# Designing a minibinder for an ATPase from Acidobacteriota bacterium

Target ATPase (possibly a single domain): MSVDERVANLEEAFIALRQMAKRADDRQESIVQSIRLLTEMIQRHDARHDRAEAEQSNADVRIAALADAQIKTEEALNRLEALMERHMREGHDGRQ

Starting binder: SKLEAMVLKKFYSTPEGKAKKKKLDKAKESGDALKIAMAIAEIVLGILEKADKLPNSPADLDEKIAAGQLGTKLLEEARSILEKADAAAHN

Predicted structure:
Amino acid sequence: MSVDERVANLEEAFIALRQMAKRADDRQESIVQSIRLLTEMIQRHDARHDRAEAEQSNADVRIAALADAQIKTEEALNRLEALMERHMREGHDGRQ
Amino acid sequence: SKLEAMVLKKFYSTPEGKAKKKKLDKAKESGDALKIAMAIAEIVLGILEKADKLPNSPADLDEKIAAGQLGTKLLEEARSILEKADAAAHN
């Protein structure tokens, strides 16, 4: 692999890391908005019907599962970003 | 899970998904661990972006959850690929 190819690979990785960071921020905002919307829908239906209680409990479980999945994905993304950054530094710093 | 597999298949059926799968296939042919990890990360970001646009109905919430779980699994695979490459370089 030529030096030019290694430099191009590092530039591409840097762009991907910035995109990953931006998308993580966007995802966090989207999660908060989704939770807010679901909360409002549950509150509006609360006074209306007996079925609303069962549906509200089921929705609460799904919201918790969604939040958990998104937190774990964010953590996995952060770990990958850190490893990719280290890999780029080791590949070109010449220390070893 | 079946829903995770459906999410992935659905993404790969889109023009964006097809292009990113092709990029992953080429990265695997090259054997470059960094390129493979980058291609996997791009696939995950695309899947999560499309999932975030789904409505918050009960049925769509299950798909959103599956997208997140699939994303975590793929990101851990990408990390494992990089870790193995680092270990091989340091024997």
């Amino acid at each position: 692999m030529s030096v030019d190819e290694r430099v191009a690979n590092l530039e591409e990785a840097f762009i991907a890391l910035r995109q990953m960071a931006k998308r993580a921020d966007d995802r966090q905002e989207s999660i908060v908005q989704s939770i807010r919307l679901l909360t409002e829908m549950i509150q509006r239906h609360d006074a209306r019907h007996d079925r609303a209680e069962a549906e509200q409990s089921n929705a609460d479980v799904r919201i918790a599962a969604l939040a958990d999945a998104q937190i774990k994905t964010e953590e996995a993304l952060n770990r990958l970003e850190a490893l990719m950054e280290r890999h780029m530094r080791e590949g070109h710093d010449g220390r070893q | 899970s079946k829903l995770e597999a459906m999410v992935l298949k659905k993404f790969y059926s889109t023009p964006e998904g097809k292009a990113k799968k092709k990029k992953l296939d080429k990265a695997k042919e090259s054997g470059d661990a960094l390129k493979i990890a980058m291609a996997i990360a791009e696939i995950v970001l695309g899947i999560l972006e499309k999932a975030d646009k789904l409505p918050n109905s009960p049925a769509d919430l299950d798909e959103k959850i599956a997208a997140g779980q699939l994303g975590t699994k793929l990101l851990e695979e990408a990390r494992s690929i990089l870790e193995k490459a680092d270990a091989a370089a340091h024997n």

All structures and binding changes described here are computational predictions, not experimental observations.

## Step 1: A37T

Q: Binder A37, in helix 3, only grazes target L80. What does the replacement A37T do?

A: It is predicted to diminish binding, and the model cannot place the variant reliably. Threonine's branched, partly polar side chain may fit poorly where alanine sits. The starting design remains the parent, the best design so far, on which each step builds.

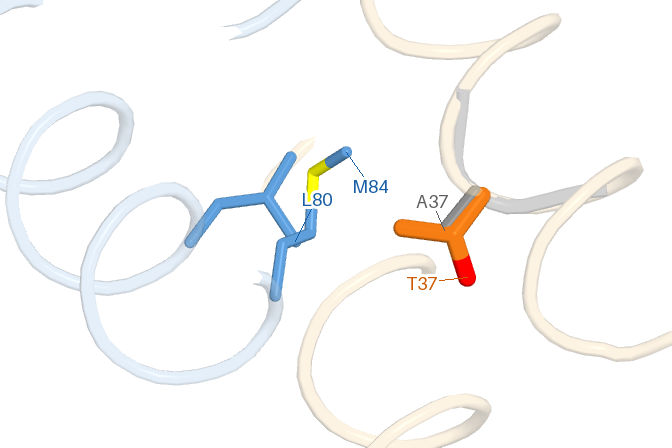
A37T overlaid on the parent's pose near target L80 and M84, with the old side chain gray, the new one orange and target residues blue. In every panel, a dashed line is a polar contact in that particular model; the description keeps to bonds found in a majority of the models.

## Step 2: D62T, K64R and L75I

Q: In binder helix 4, D62 forms a salt bridge with target R62, K64 rests against target L66, and L75 meets target A76 and L77. How do D62T, K64R and L75I fare together?

A: The combination is a predicted loss and is dropped. No dependable binding arrangement emerges. Removing the charge that pairs with target R62 could matter, but the three effects cannot be separated.

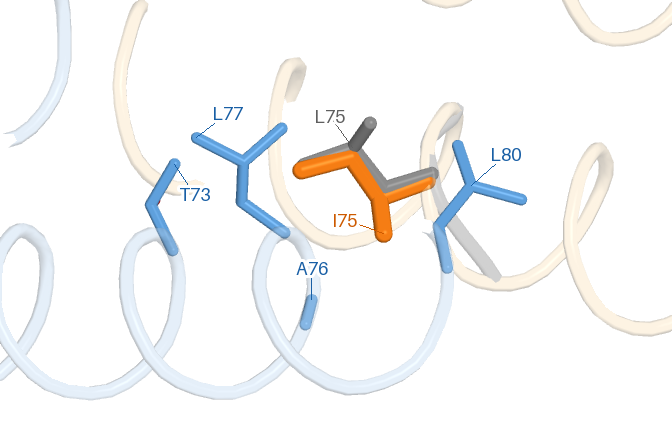
L75I overlaid on the parent's pose, with target T73, A76, L77 and L80.

## Step 3: L34I

Q: Binder L34, in helix 3, nestles against target A13, M84 and H87. What happens with L34I?

A: The replacement is computed to be unfavorable, so leucine stays. The variant's position on the target is uncertain. Isoleucine is just as large and hydrophobic but branches closer to the backbone, which suggests that shape matters here.

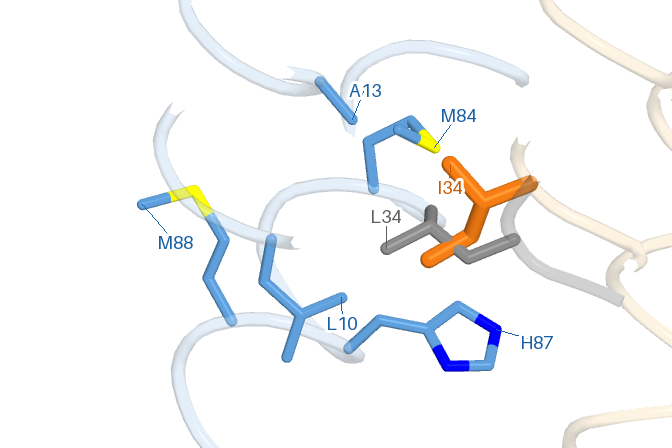
L34I with target L10, A13, M84, H87 and M88.

## Step 4: L75A

Q: Binder L75 lies against target A76 and L77. What is the effect of L75A on its own?

A: It is predicted to destabilize the complex and is not kept. The model finds no convincing fit. Alanine probably cannot reach the nonpolar patch that leucine covers.

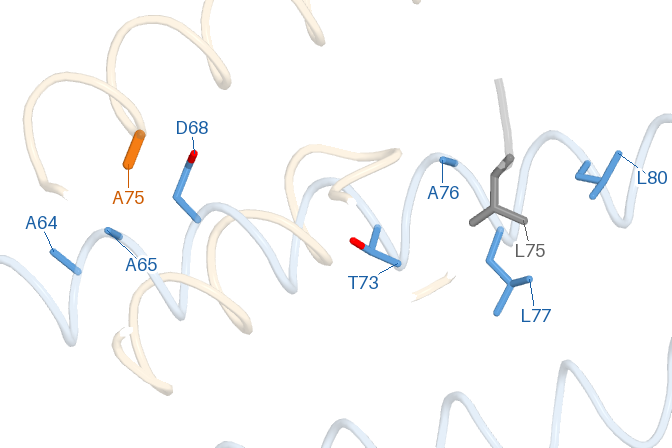
L75A overlaid on the parent's pose, with target residues including T73, A76, L77 and L80.

## Step 5: K64Q

Q: Binder K64 leans on target L66. How does K64Q compare?

A: A predicted loss follows, with no trustworthy placement, and the parent is unchanged. Lysine's long hydrocarbon stem may suit the target leucine better than a shorter amide does. The variant carrying K64R also lost ground, though it had other replacements.

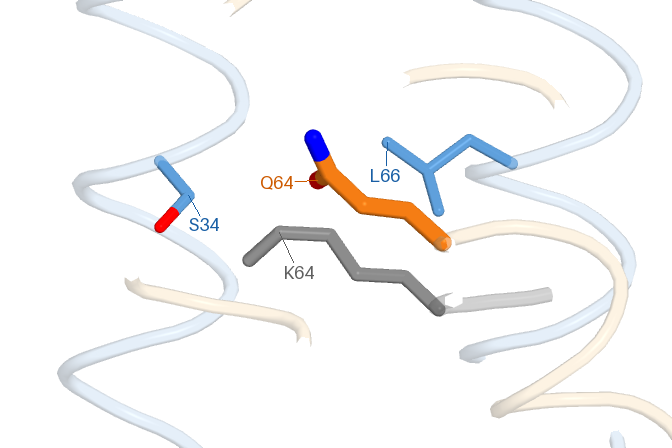
K64Q with target S34 and L66.

## Step 6: M38L, P55G and R79Q

Q: Binder M38, in helix 3, touches target A13 and M84, while loop residue P55 has no lasting contact. Binder R79, in helix 4, presses against the target's own R79. What comes of M38L, P55G and R79Q?

A: Together they are predicted to boost binding, and this variant becomes the parent.

Binder L38 keeps methionine's partners and adds target A16, while G55 stays clear of the target. Binder Q79 hydrogen-bonds to the backbone of target A76 and lies against L80 and L83. Elsewhere, binder P58 meets target R62, and binder L34 loses touch with target H87. Relief of repulsion between the two arginines and snugger hydrophobic packing are both plausible, but no single replacement can take the credit.

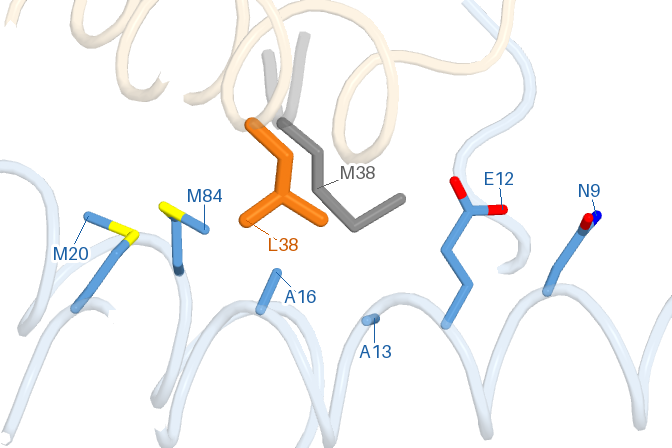
M38L with target residues including A13, A16, M20 and M84.

## Step 7: K35D

Q: Binder K35, in helix 3, only brushes target N9. What does reversing its charge with K35D do?

A: The reversal is computed to be unfavorable and is discarded. D35 makes only glancing contact with target M1 and N9, and binder P58 gains a backbone hydrogen bond to target R62. These contacts do not explain the loss, although the nearby target E12 might repel an aspartate.

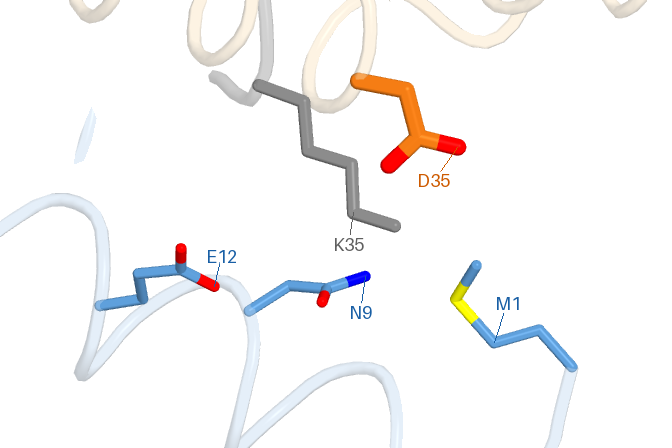
K35D with target M1, N9 and E12.

## Step 8: K50S

Q: Binder K50, in helix 3, has no persistent contact with the target. How does K50S fare?

A: Serine is predicted to diminish binding, so the parent keeps its lysine. The model is unsure how this variant sits on the target. With no direct contact to lose, the interface offers no explanation.

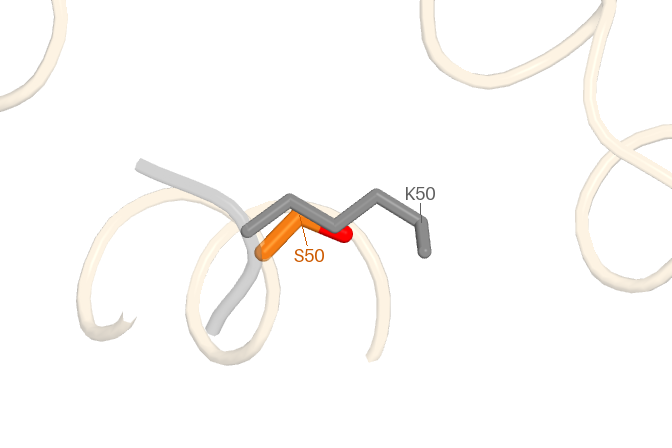
K50S, with no target residue near enough to draw.

## Step 9: G68N

Q: Binder G68, in helix 4, has only a backbone hydrogen bond to target T73. What happens when G68N gives it a side chain?

A: The result is a large predicted gain, and the variant becomes the new parent.

N68 hydrogen-bonds to target R27 and T73 and fits against A69 and Q70, while binder T72 gives up its bond to the target T73 backbone. Asparagine probably fills space that glycine leaves empty, with an amide suited to the polar surroundings. Replacing a flexible glycine may also steady the helix.

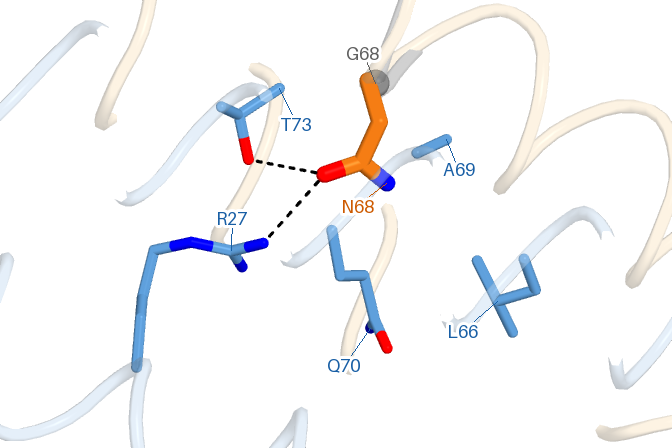
G68N with target R27, L66, A69, Q70 and T73.

## Step 10: N68R

Q: Binder N68 now bonds to target R27 and T73 and touches A69 and Q70. What does N68R change?

A: Predicted binding is about the same, and asparagine is retained. R68 lies against target A69, Q70 and T73, bonds to T73 through the backbone, and forms a salt bridge with E74. Target R27, however, loses its contacts with binder positions 48, 52 and 68. The new charge pair may offset those losses, so the bond from position 68 to R27 does not seem indispensable.

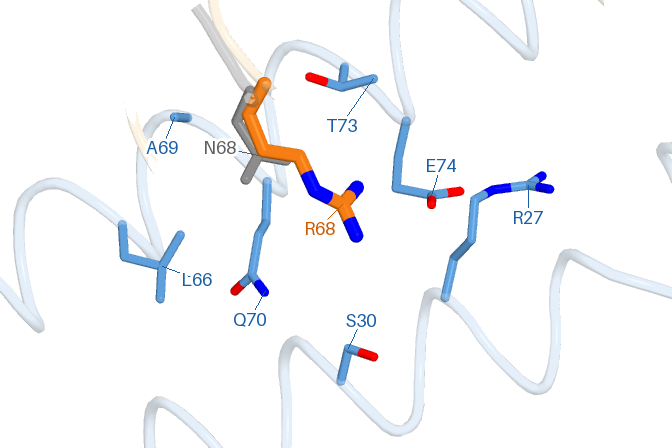
N68R with target residues including R27, A69, Q70, T73 and E74.

## Step 11: P58L

Q: Binder P58, early in helix 4, rests on target R62. What is the result of P58L?

A: The prediction hardly moves, and proline stays. L58 reaches target N58 and A59 as well as R62, and binder L34 picks up target A13. Extra contact at this largely polar end of the interface apparently adds little.

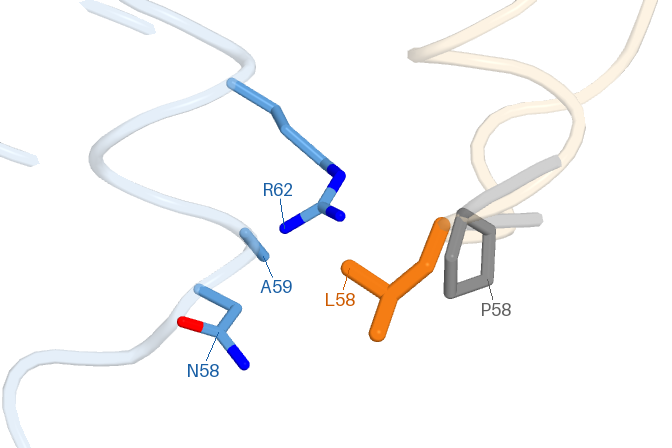
P58L with target N58, A59 and R62.

## Step 12: E49S

Q: Binder E49, in helix 3, forms a salt bridge with target R23. How does E49S compare?

A: It is computed to be roughly neutral and is not adopted. S49 hydrogen-bonds to the same arginine, and binder K23 gains a salt bridge with target E12. These may compensate, suggesting that target R23 can accept an uncharged polar partner.

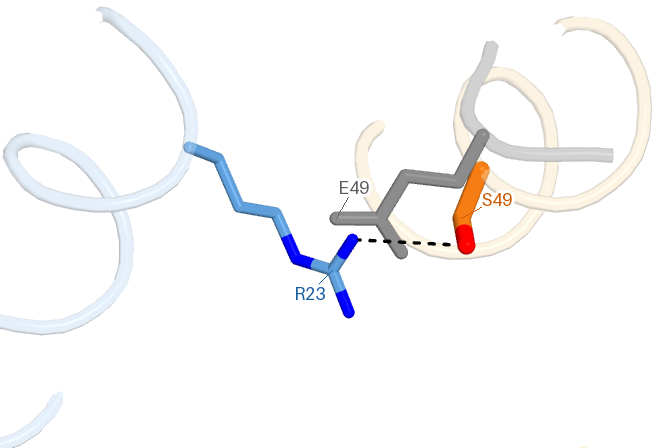
E49S with target R23.

## Step 13: D62Y

Q: Binder D62 both lies against target R62 and pairs with its charge. What follows from D62Y?

A: Tyrosine is predicted to destabilize the complex severely and is rejected. No reliable arrangement is found. The ring removes the negative charge and adds bulk, and either could be responsible. The variant carrying D62T also lacked this charge and was a predicted loss, which fits a role for the salt bridge.

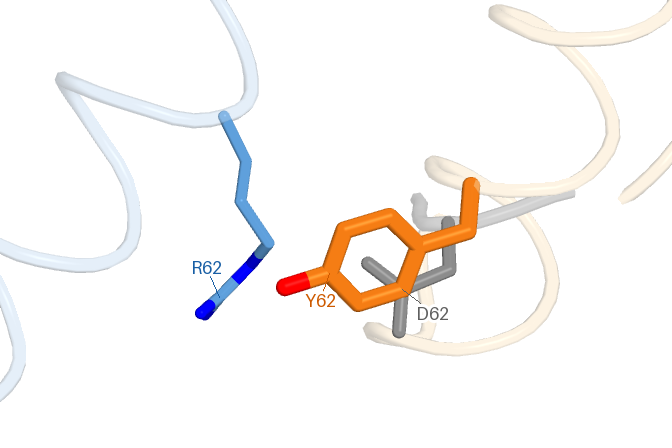
D62Y with target R62.

## Step 14: N56D

Q: Binder N56, in the loop before helix 4, skims target L37. What does N56D do?

A: Predicted binding is essentially unchanged, as is the parent. D56 makes the same faint contact, so the new charge seems to find no partner.

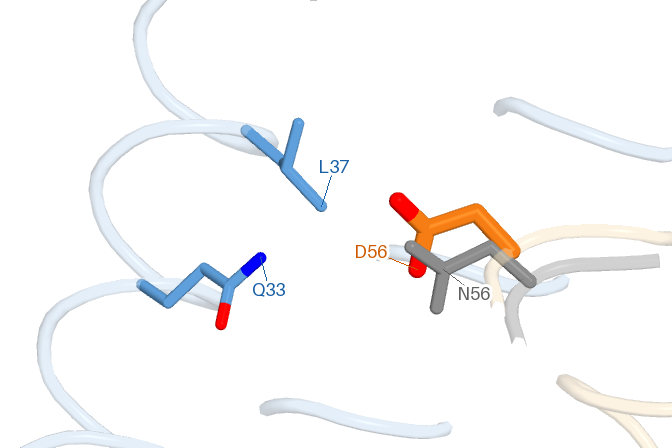
N56D with target Q33 and L37.

## Step 15: M6E, L38F and K50S

Q: Binder L38 sits against target A13, A16 and M84, while binder M6, in helix 1, and K50 make no regular contact. What do M6E, L38F and K50S do together?

A: They produce no clear predicted gain or loss and are not carried forward. F38 trades target A13 for L17 while keeping A16 and M84, so this patch appears to admit a larger hydrophobic group. E6 and S50 stay off the target. K50S alone was a predicted loss in an earlier parent, so its effect may depend on the surrounding sequence.

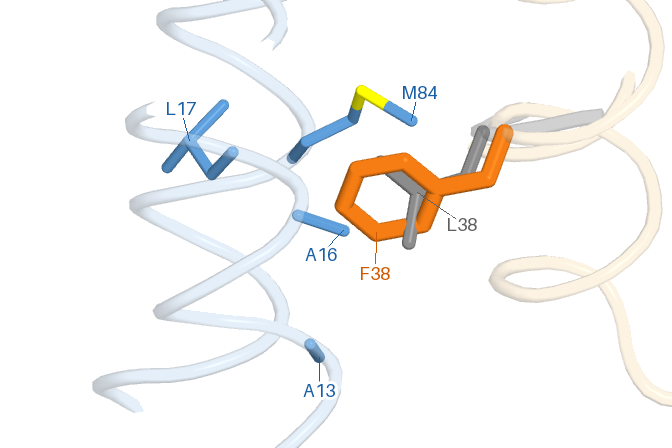
L38F with target A13, A16, L17 and M84.

## Step 16: L45Y, D52E and Q79L

Q: In binder helix 3, L45 touches target M20, R23 and L77, and D52 forms a salt bridge with target R27. Binder Q79 bonds to the target A76 backbone and touches target R79, L80 and L83. How do L45Y, D52E and Q79L fare?

A: The set is computed to be unfavorable, and the parent stands.

Y45 keeps leucine's partners and adds hydrogen bonds to target R27 and the M20 backbone. E52 bonds to target S30 instead of R27, and L79 keeps the packing but loses the hydrogen bond. Binder T72 regains its bond to the target T73 backbone, while binder E49 loses its salt bridge with target R23 and binder N68 its bond to target R27. Disturbing the polar network around these arginines may outweigh the new bonds, though no replacement is isolated.

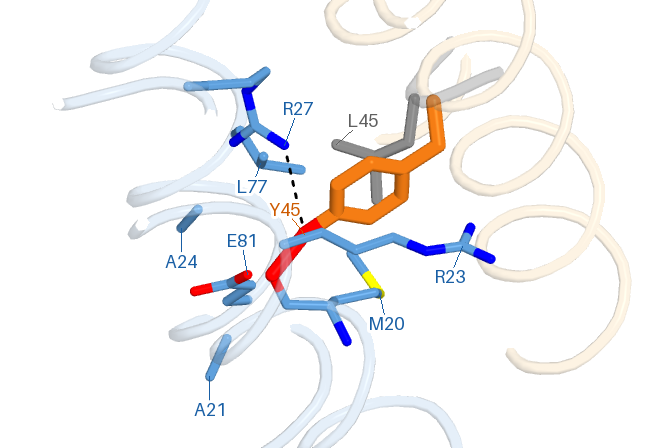
L45Y with target residues including M20, R23, R27 and L77.

## Step 17: P58Q, N68K and E76D

Q: In binder helix 4, P58 touches target R62, and N68 engages target R27, A69, Q70 and T73. Binder E76 has no stable contact in this parent. What comes of P58Q, N68K and E76D?

A: They bring a large predicted loss and are discarded.

Q58 still touches target R62, and D76 forms a salt bridge with target R79. K68 lies against target L66, A69 and Q70 and bonds to Q70 and T73, but not to R27. Binder D52 also loses target R27, binder Q79 its bond to target A76, and binder L34 its contact with target M88. Gains elsewhere include a salt bridge between binder K23 and target E12. Since N68R gave up similar R27 contacts with little effect, those alone are unlikely to explain the drop, and its cause remains unclear.

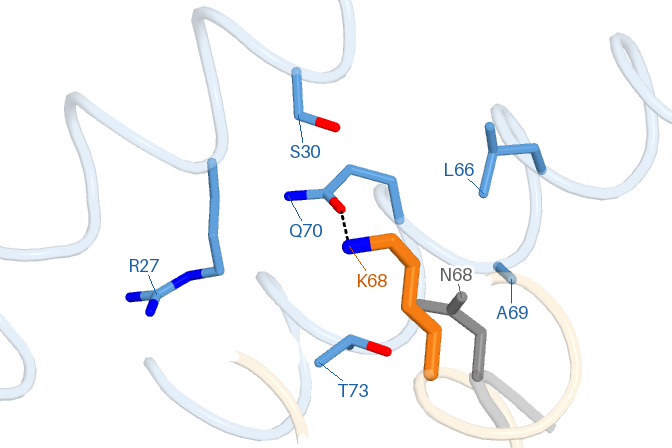
N68K with target residues including R27, L66, A69, Q70 and T73.

## The best design

The best design comes from step 9 and carries M38L, P55G, R79Q and G68N. It is predicted to bind far better than the starting design, and its interface is modelled with confidence.

Final binder: SKLEAMVLKKFYSTPEGKAKKKKLDKAKESGDALKIALAIAEIVLGILEKADKLGNSPADLDEKIAANQLGTKLLEEAQSILEKADAAAHN

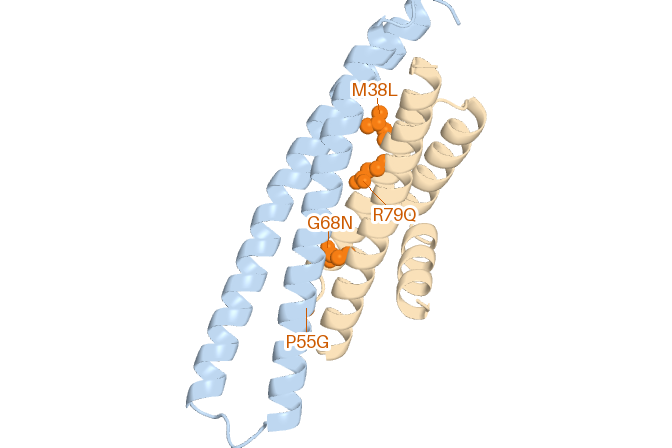
The final complex, with the target pale blue, the binder pale orange and side chains that differ from the start as orange spheres.

## What this target wants from a binder

The predictions favor a hydrophobic core built from binder helices 3 and 4. Binder L34, L38, A41, L45, L75, A78 and L82 cover a target surface that includes A13, A16, M20, A76, L77, L80, L83 and M84. Leucine is preferred at 34 and 75 and alanine at 37, while 38 appears to accept phenylalanine too.

Around that core, the predictions favor polar partners for the target's arginines. Binder D62 pairs with target R62, D52 with R27, E49 with R23 and D86 with R86, although serine can serve at 49. Binder K64 and I65 cover target L66. The clearest single predicted gain comes from filling binder position 68 with asparagine, and arginine does about as well. Glutamine at binder position 79, introduced as part of a favorable group, avoids setting like charges side by side.

The predictions argue against glycine at 68, tyrosine at 62, glutamine at 64, aspartate at 35, and shrinking L75 or reshaping L34. Additional contacts alone do not guarantee a predicted gain.